# A nanobody against a YCII-related domain-containing protein

Our target was a YCII-related domain-containing protein, represented by this sequence: MKYLVMVQGTQADYEAMAGKGSADSPAWNEKDMQAMVAFMQKINDDLAESGELVDGQGLTSPARTRHVSLDGEGRPVVTDGPYGETKEVLAGYWVLDCASLERVTEIAARVARCPQPEGAPEYPVVIRPIAGSADEI

The starting binder was this nanobody: QVQLQESGGGLVQAGGSLRLSCAGSGRFYSITAVAWFRQAPGKEREFVSSINIIFSKTVYRDSVKGRFTIARDNAANAVYLQMNSLKPEDTAVYYCAASSVFSDYTYWGQGTQVTVSS

Here is the predicted structure of the unmutated complex.
Amino acid sequence: MKYLVMVQGTQADYEAMAGKGSADSPAWNEKDMQAMVAFMQKINDDLAESGELVDGQGLTSPARTRHVSLDGEGRPVVTDGPYGETKEVLAGYWVLDCASLERVTEIAARVARCPQPEGAPEYPVVIRPIAGSADEI
Amino acid sequence: QVQLQESGGGLVQAGGSLRLSCAGSGRFYSITAVAWFRQAPGKEREFVSSINIIFSKTVYRDSVKGRFTIARDNAANAVYLQMNSLKPEDTAVYYCAASSVFSDYTYWGQGTQVTVSS
């Protein structure tokens, strides 16, 4: 069965990772970045070796977001930019093909242990089963 | 500062193989993606292949799929491009480029010449 596993972040978190810390998210230094990269590479290498990794991507900061809606006449309304400095949005995801919800929960718990600077905000890792994936439709 | 150094270019006959290497130094720890681009004389620079270093996701230009393979070497802090079944139209200067912290490609190597003779 396939699952979408999502990690969240804010504009403030992205700025902190670039070295611009704030009261909402402490700045990341070289050691912090190296620890995060090494940890995530190991998870992804393990998932590729087990055949469970279908896809995975990190997304750019919310500042690069485009919103598209329709007005009362069905015309596109386009706005650019973040929701706000502390609004949690999708920062990255995996598509995993796992034998069970218990297995994907174990992987998500491992993702949740990713190293961060002291005082960094924490968000739940979110799992959504992908519709129709169990039957290979 | 991130510095990139390409190597492995040269002259090869059509149907032959080459392996290009992109070695990173300096602040390479902040790099999240590496790509190969190429530029033939009188043509625009074009994308060849990329790898996301965190997720190991690879992308290939259609004309090189099945012939070229991009991979990283964790031990050597490097990315390489294995080029098989080379054709004269693969002749170009090949550039390594790197992206830091979910940004566009901002770091570039000096390039390595690949020449495929008929």

The site spanned target helices carrying Tyr14, Met17, Met33, Gln41 and Asp45, strands carrying Asp55 through Leu59 and Trp94, and a loop with Arg64. Residues are numbered sequentially along each chain, without an antibody scheme. All the structures and outcomes I describe were computed, and none was checked by experiment.

In each round, a script altered the best nanobody so far, which I will call the parent sequence.

## CDR3 and the target's Arg64

Round one put glutamine in place of Asp104, which had formed a salt bridge with the target's Arg64. The variant was predicted to perform on par with the parent sequence and was not kept. Glutamine found no lasting partner. Elsewhere, the nanobody's Arg27 and Val101 gained hydrogen bonds to the target backbone at Ala18 and Ser61, respectively, perhaps offsetting the lost bridge.

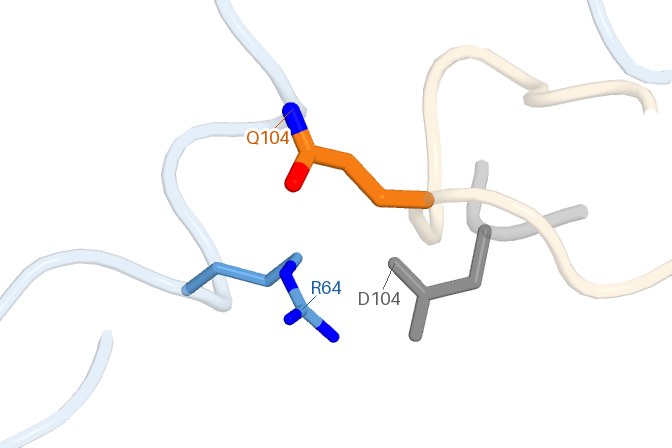
Glutamine (orange) in place of Asp104 (gray), with the target's Arg64 (blue). Only one of the repeated predictions is pictured each time, with dashes for its possible hydrogen bonds; only those that persist from model to model count as bonds in the text.

Round two tried leucine in place of Asp104, the same partner of the target's Arg64. Predicted binding strength was lower than for the parent sequence, which stayed. The variant could not be placed reliably on the target, so I can only suggest that a hydrocarbon suited this charged neighborhood less than a polar group did.

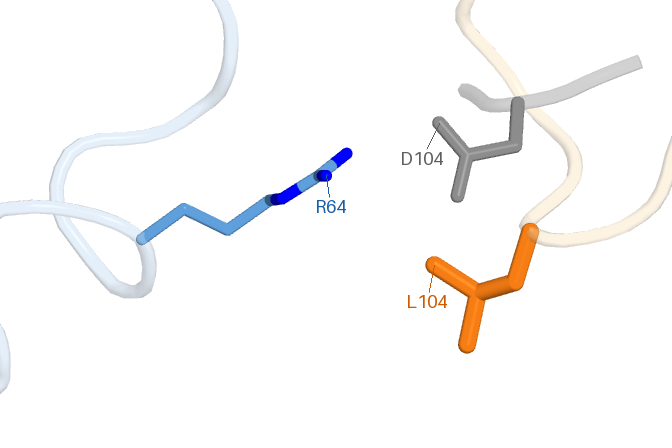
Leucine in place of Asp104, overlaid on the earlier pose, with the target's Arg64.

## CDR1 and the helical surface

Round three put histidine in place of Tyr29, whose ring lay against the target's Glu30, Met33 and Gln34. The modelled hold was neither tighter nor looser, and tyrosine stayed. The smaller ring retained only the contact with Gln34, suggesting that tyrosine's wider reach added little here.

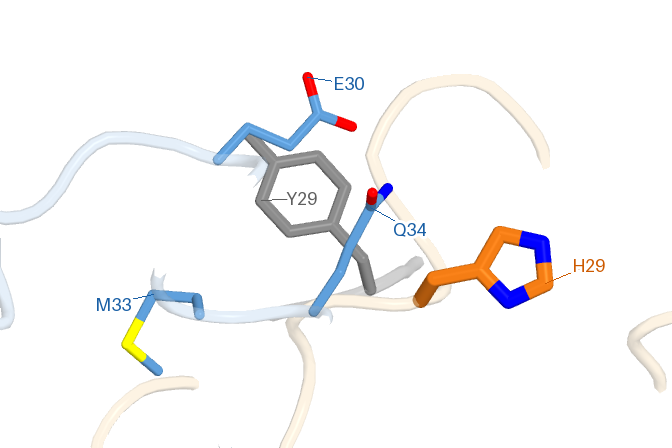
Histidine in place of Tyr29, with the target's Glu30, Met33 and Gln34.

## Along CDR3

Round four put lysine in place of Tyr105, which had no consistent contact with the target. In terms of predicted binding, this was a large improvement, and the variant became the parent sequence.

Lysine had no consistent contact either. Elsewhere, the nanobody's Arg27 gained a hydrogen bond to the target's Ala18 backbone, Val101 settled against the target's Leu59, and Phe102 traded the target's Gly58 for Met17. The effect may have come through loop positioning, since no direct contact explained it.

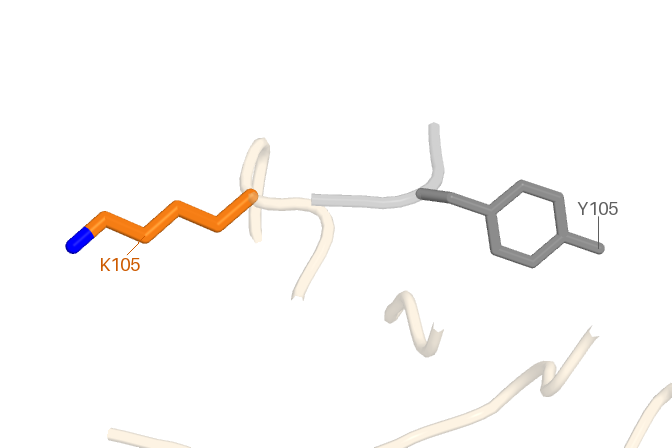
Lysine in place of Tyr105, with the old binder overlaid on the new pose and no target residue near enough to draw.

Round five tried asparagine in place of Val101, which rested on the target's Leu59 and shared a backbone-to-backbone hydrogen bond with its Ser61. The variant performed about as well as the parent sequence in the prediction and was set aside. Both interactions survived, plausibly because asparagine is similar in size and the bond needed only main-chain atoms.

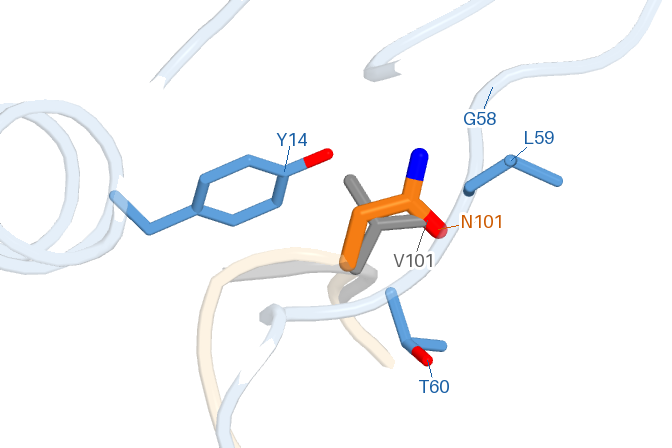
Asparagine in place of Val101, with the target's Tyr14, Gly58, Leu59 and Thr60.

Round six returned to glutamine in place of Asp104, now beside Lys105. The aspartate both leaned on the target's Arg64 and formed a salt bridge with it. Computed binding strength fell below that of the parent sequence, so aspartate stayed.

Glutamine still touched Arg64 but could not pair charges with it. The nanobody's Arg72 gained a hydrogen bond to the target's Gln41, while Arg27 lost its bond to the target's Ala18. In round one that bond had been gained, which may explain why the same substitution fared differently.

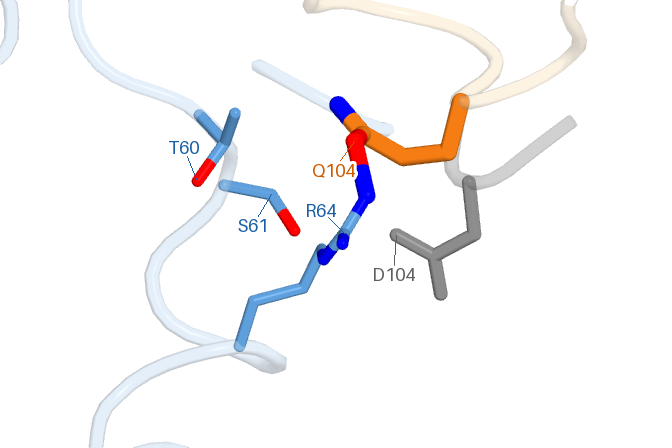
Glutamine in place of Asp104, with the target's Thr60, Ser61 and Arg64.

## The target's strands and neighboring helices

Round seven combined leucine in place of Lys57 with tyrosine in place of Phe102. The lysine had only grazed the target's Asp55 and Gln57, while the phenylalanine sat against its Tyr14, Met17 and Met33. The predicted hold was tighter, and both substitutions entered the parent sequence.

Leu57 lay against the target's Asp55 and Gly56, and Tyr102 kept the old ring's partners. Closer packing along the strand may have helped, but neither substitution was tested alone, so I cannot assign the credit.

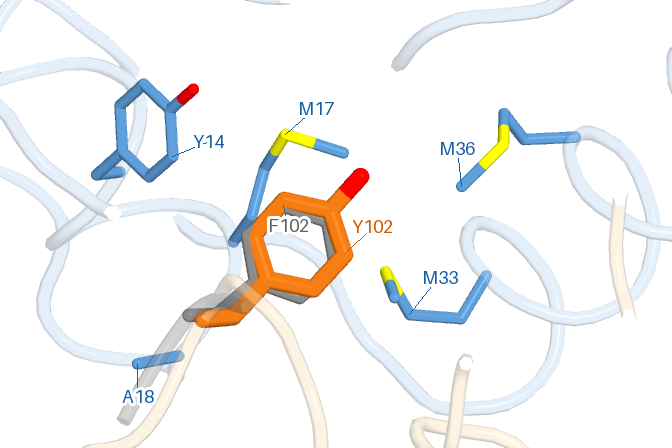
Tyrosine in place of Phe102, with the target's Tyr14, Met17, Ala18, Met33 and Met36.

Round eight paired phenylalanine in place of Tyr29 with arginine in place of Ser56. The tyrosine had touched the target's Glu30 and Met33, and the serine had hydrogen-bonded to its Asp45. For predicted binding, this was a step backward from the parent sequence, and neither was kept.

Phe29 preserved the ring's contacts. Arg56 met the target's Gln41 and formed a salt bridge with its Asp45, but the nanobody's framework Arg72 lost those very interactions, and its Asn74 lost a hydrogen bond to Gln41. The new arginine may have displaced its neighbors, although the pairing left the cause uncertain.

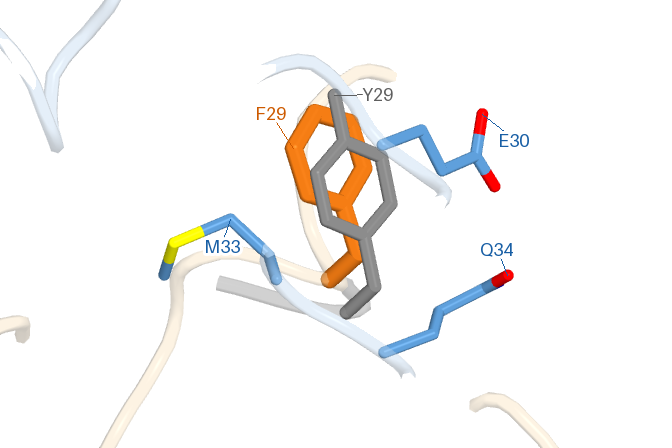
Phenylalanine in place of Tyr29, with the target's Glu30, Met33 and Gln34.

Round nine put asparagine in place of Tyr102, the ring against the target's Tyr14, Met17 and Met33. The variant was predicted to perform far worse than the parent sequence and was dropped. Asparagine touched only the target's Ala18, and the nanobody's Val101 came away from the target's Leu59. A small polar amide probably could not cover this aromatic and sulfur-containing patch as a broad ring had.

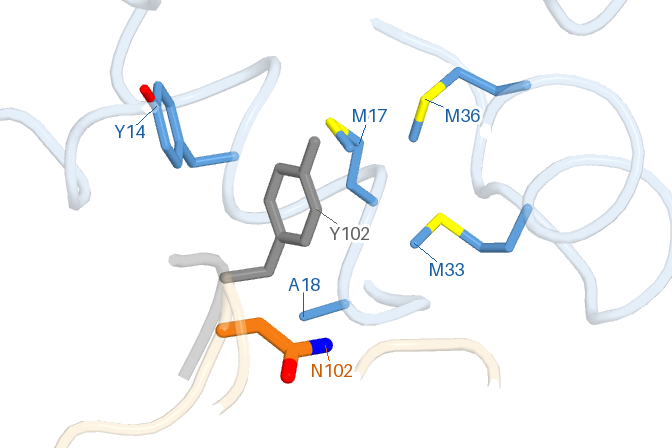
Asparagine in place of Tyr102, with the target's Tyr14, Met17, Ala18, Met33 and Met36.

Round ten brought methionine in place of Phe55 and phenylalanine in place of Tyr102. Phe55 had contacted the target's Asn44, Gly56, Gln57 and Trp94, and Tyr102 its Tyr14, Met17 and Met33. Expected binding strength was lower than for the parent sequence, which stayed.

Met55 lost Gln57 but kept the other partners, while the contacts at position 102 were unchanged. A flexible chain may have fitted the strand less well than a flat ring, though the missing tyrosine hydroxyl could also have mattered.

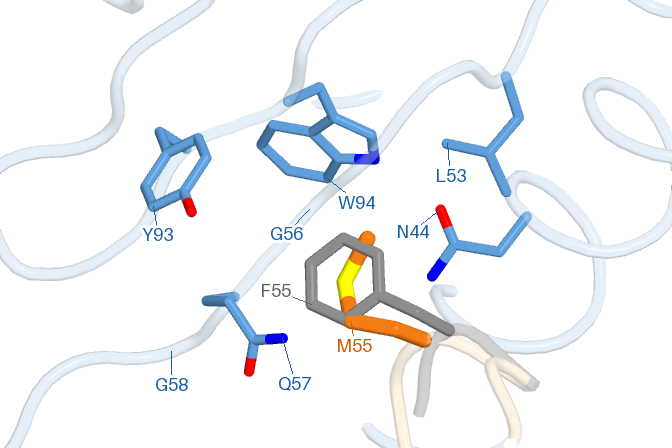
Methionine in place of Phe55, with target residues including Asn44, Gly56, Gln57 and Trp94.

## Serines in CDR3 and CDR1

Round eleven tried asparagine in place of Ser103, which just brushed the target's Arg64. The computed hold was about the same, so serine stayed. Asparagine made no persistent contact, suggesting that neither residue contributed much.

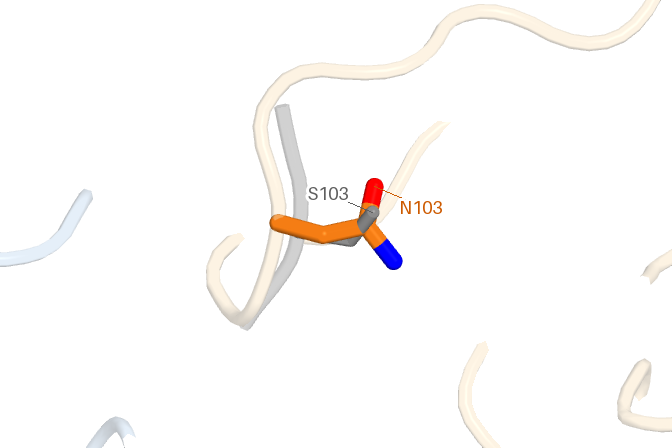
Asparagine in place of Ser103, with no target residue near enough to draw.

Round twelve tried leucine in place of Ser30, which only just reached the target's Met33. In terms of predicted binding, this was an improvement over the parent sequence, and it was carried forward. Leucine nestled against Met33, probably burying nonpolar surface that the short serine had left exposed.

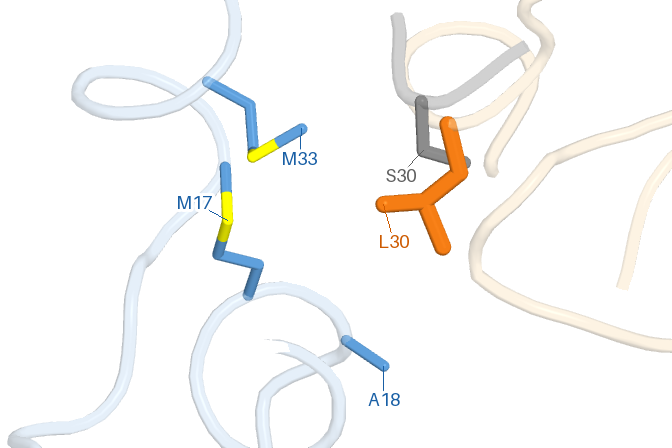
Leucine in place of Ser30, with the target's Met17, Ala18 and Met33.

## CDR2 between strand and helix

Round thirteen put leucine in place of Phe55, whose ring lay among the target's Asn44, Gly56, Gln57 and Trp94. In the prediction, the variant performed far worse than the parent sequence, and it was discarded.

Leucine met the target's Leu53 and Asp55 instead, and the nanobody shifted. Some contacts formed elsewhere, but its Arg27, Ile53 and Ile54 lost their interactions with the target's Ala18, Gln41 and Val37, respectively. I infer that the ring's shape helped anchor the pose in a way that hydrophobicity alone could not.

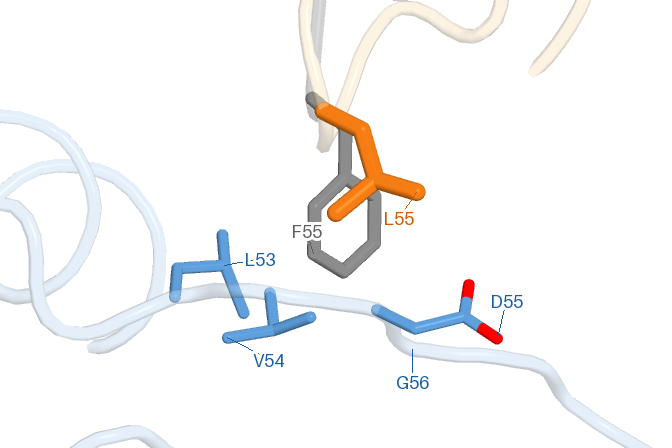
Leucine in place of Phe55, with the old binder overlaid on the new pose beside the target's Leu53, Val54, Asp55 and Gly56.

Round fourteen put lysine in place of Ser56, the hydrogen-bond partner of the target's Asp45. Modelled binding strength was far lower than for the parent sequence, so serine stayed.

Lysine did form a salt bridge with Asp45, and the nanobody's Arg27 found one with the target's Glu30. However, the same interactions with the target's Ala18, Gln41 and Val37 disappeared. Together with round eight, this suggested that a long positive side chain here disturbed more than its charge pairing repaid.

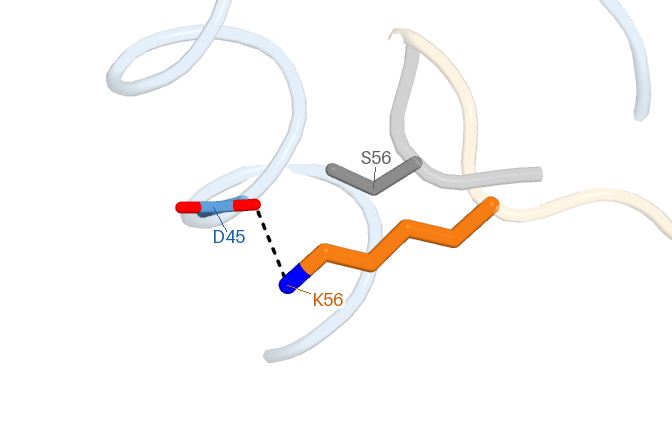
Lysine in place of Ser56, with the target's Asp45.

## CDR3 beside the target's Leu59

Round fifteen revisited asparagine in place of Val101, which now rested on the target's Gly58 and Leu59. The predicted hold was neither tighter nor looser, and valine stayed. Asparagine hydrogen-bonded to the target's Gly58 backbone and touched its Leu59 and Thr60, while the nanobody's Asn52 gained a hydrogen bond to the target's Gln57. Those bonds may only have repaid the cost of stripping water from polar groups.

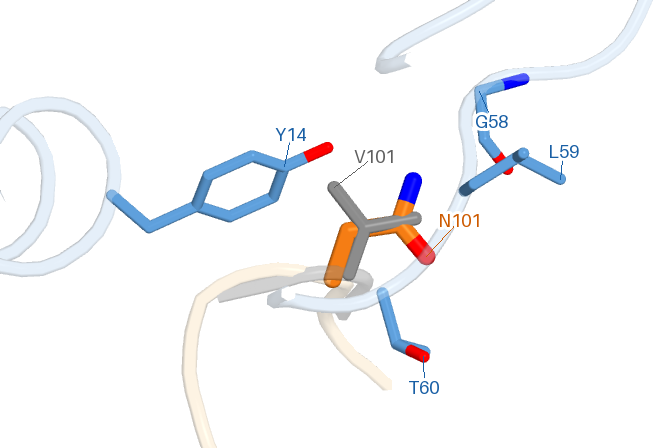
Asparagine in place of Val101, with the target's Tyr14, Gly58, Leu59 and Thr60.

## The whole interface

The best design carried Leu30, Leu57, Tyr102 and Lys105. Its interface was modelled with confidence, and it was predicted to bind far better than the starting nanobody.

Its sequence was: QVQLQESGGGLVQAGGSLRLSCAGSGRFYLITAVAWFRQAPGKEREFVSSINIIFSLTVYRDSVKGRFTIARDNAANAVYLQMNSLKPEDTAVYYCAASSVYSDKTYWGQGTQVTVSS

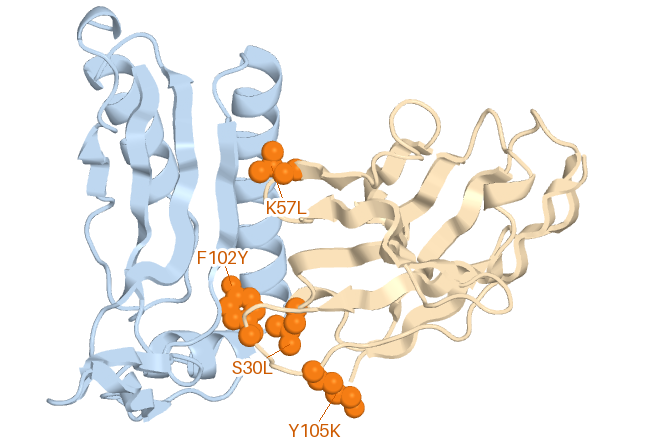
The final complex, with the target pale blue, the nanobody pale orange and the side chains that differ from the start as orange spheres.

So what did this target want from a binder? The predictions favored aromatic anchors: phenylalanine at nanobody position 55, against the target's Gly56, Gln57 and Trp94, and a ring at 102, against its Tyr14, Met17 and Met33. They also favored leucine at 30 beside that same Met33, Leu57 and Tyr102 as a pair, and lysine at 105, which apparently acted indirectly.

Among the nanobody's polar positions, they favored a small serine at 56, with framework Arg72 and Asn74 engaging the target helix that carries Gln41 and Asp45. Aspartate was the safest choice at 104 near the target's Arg64, although the final model showed contact there without a salt bridge. Positions 29, 101 and 103 tolerated the single substitutions tried.

The predictions argued against leucine at 55 or 104, asparagine at 102, and a long positive side chain at 56, even when it offered a new salt bridge.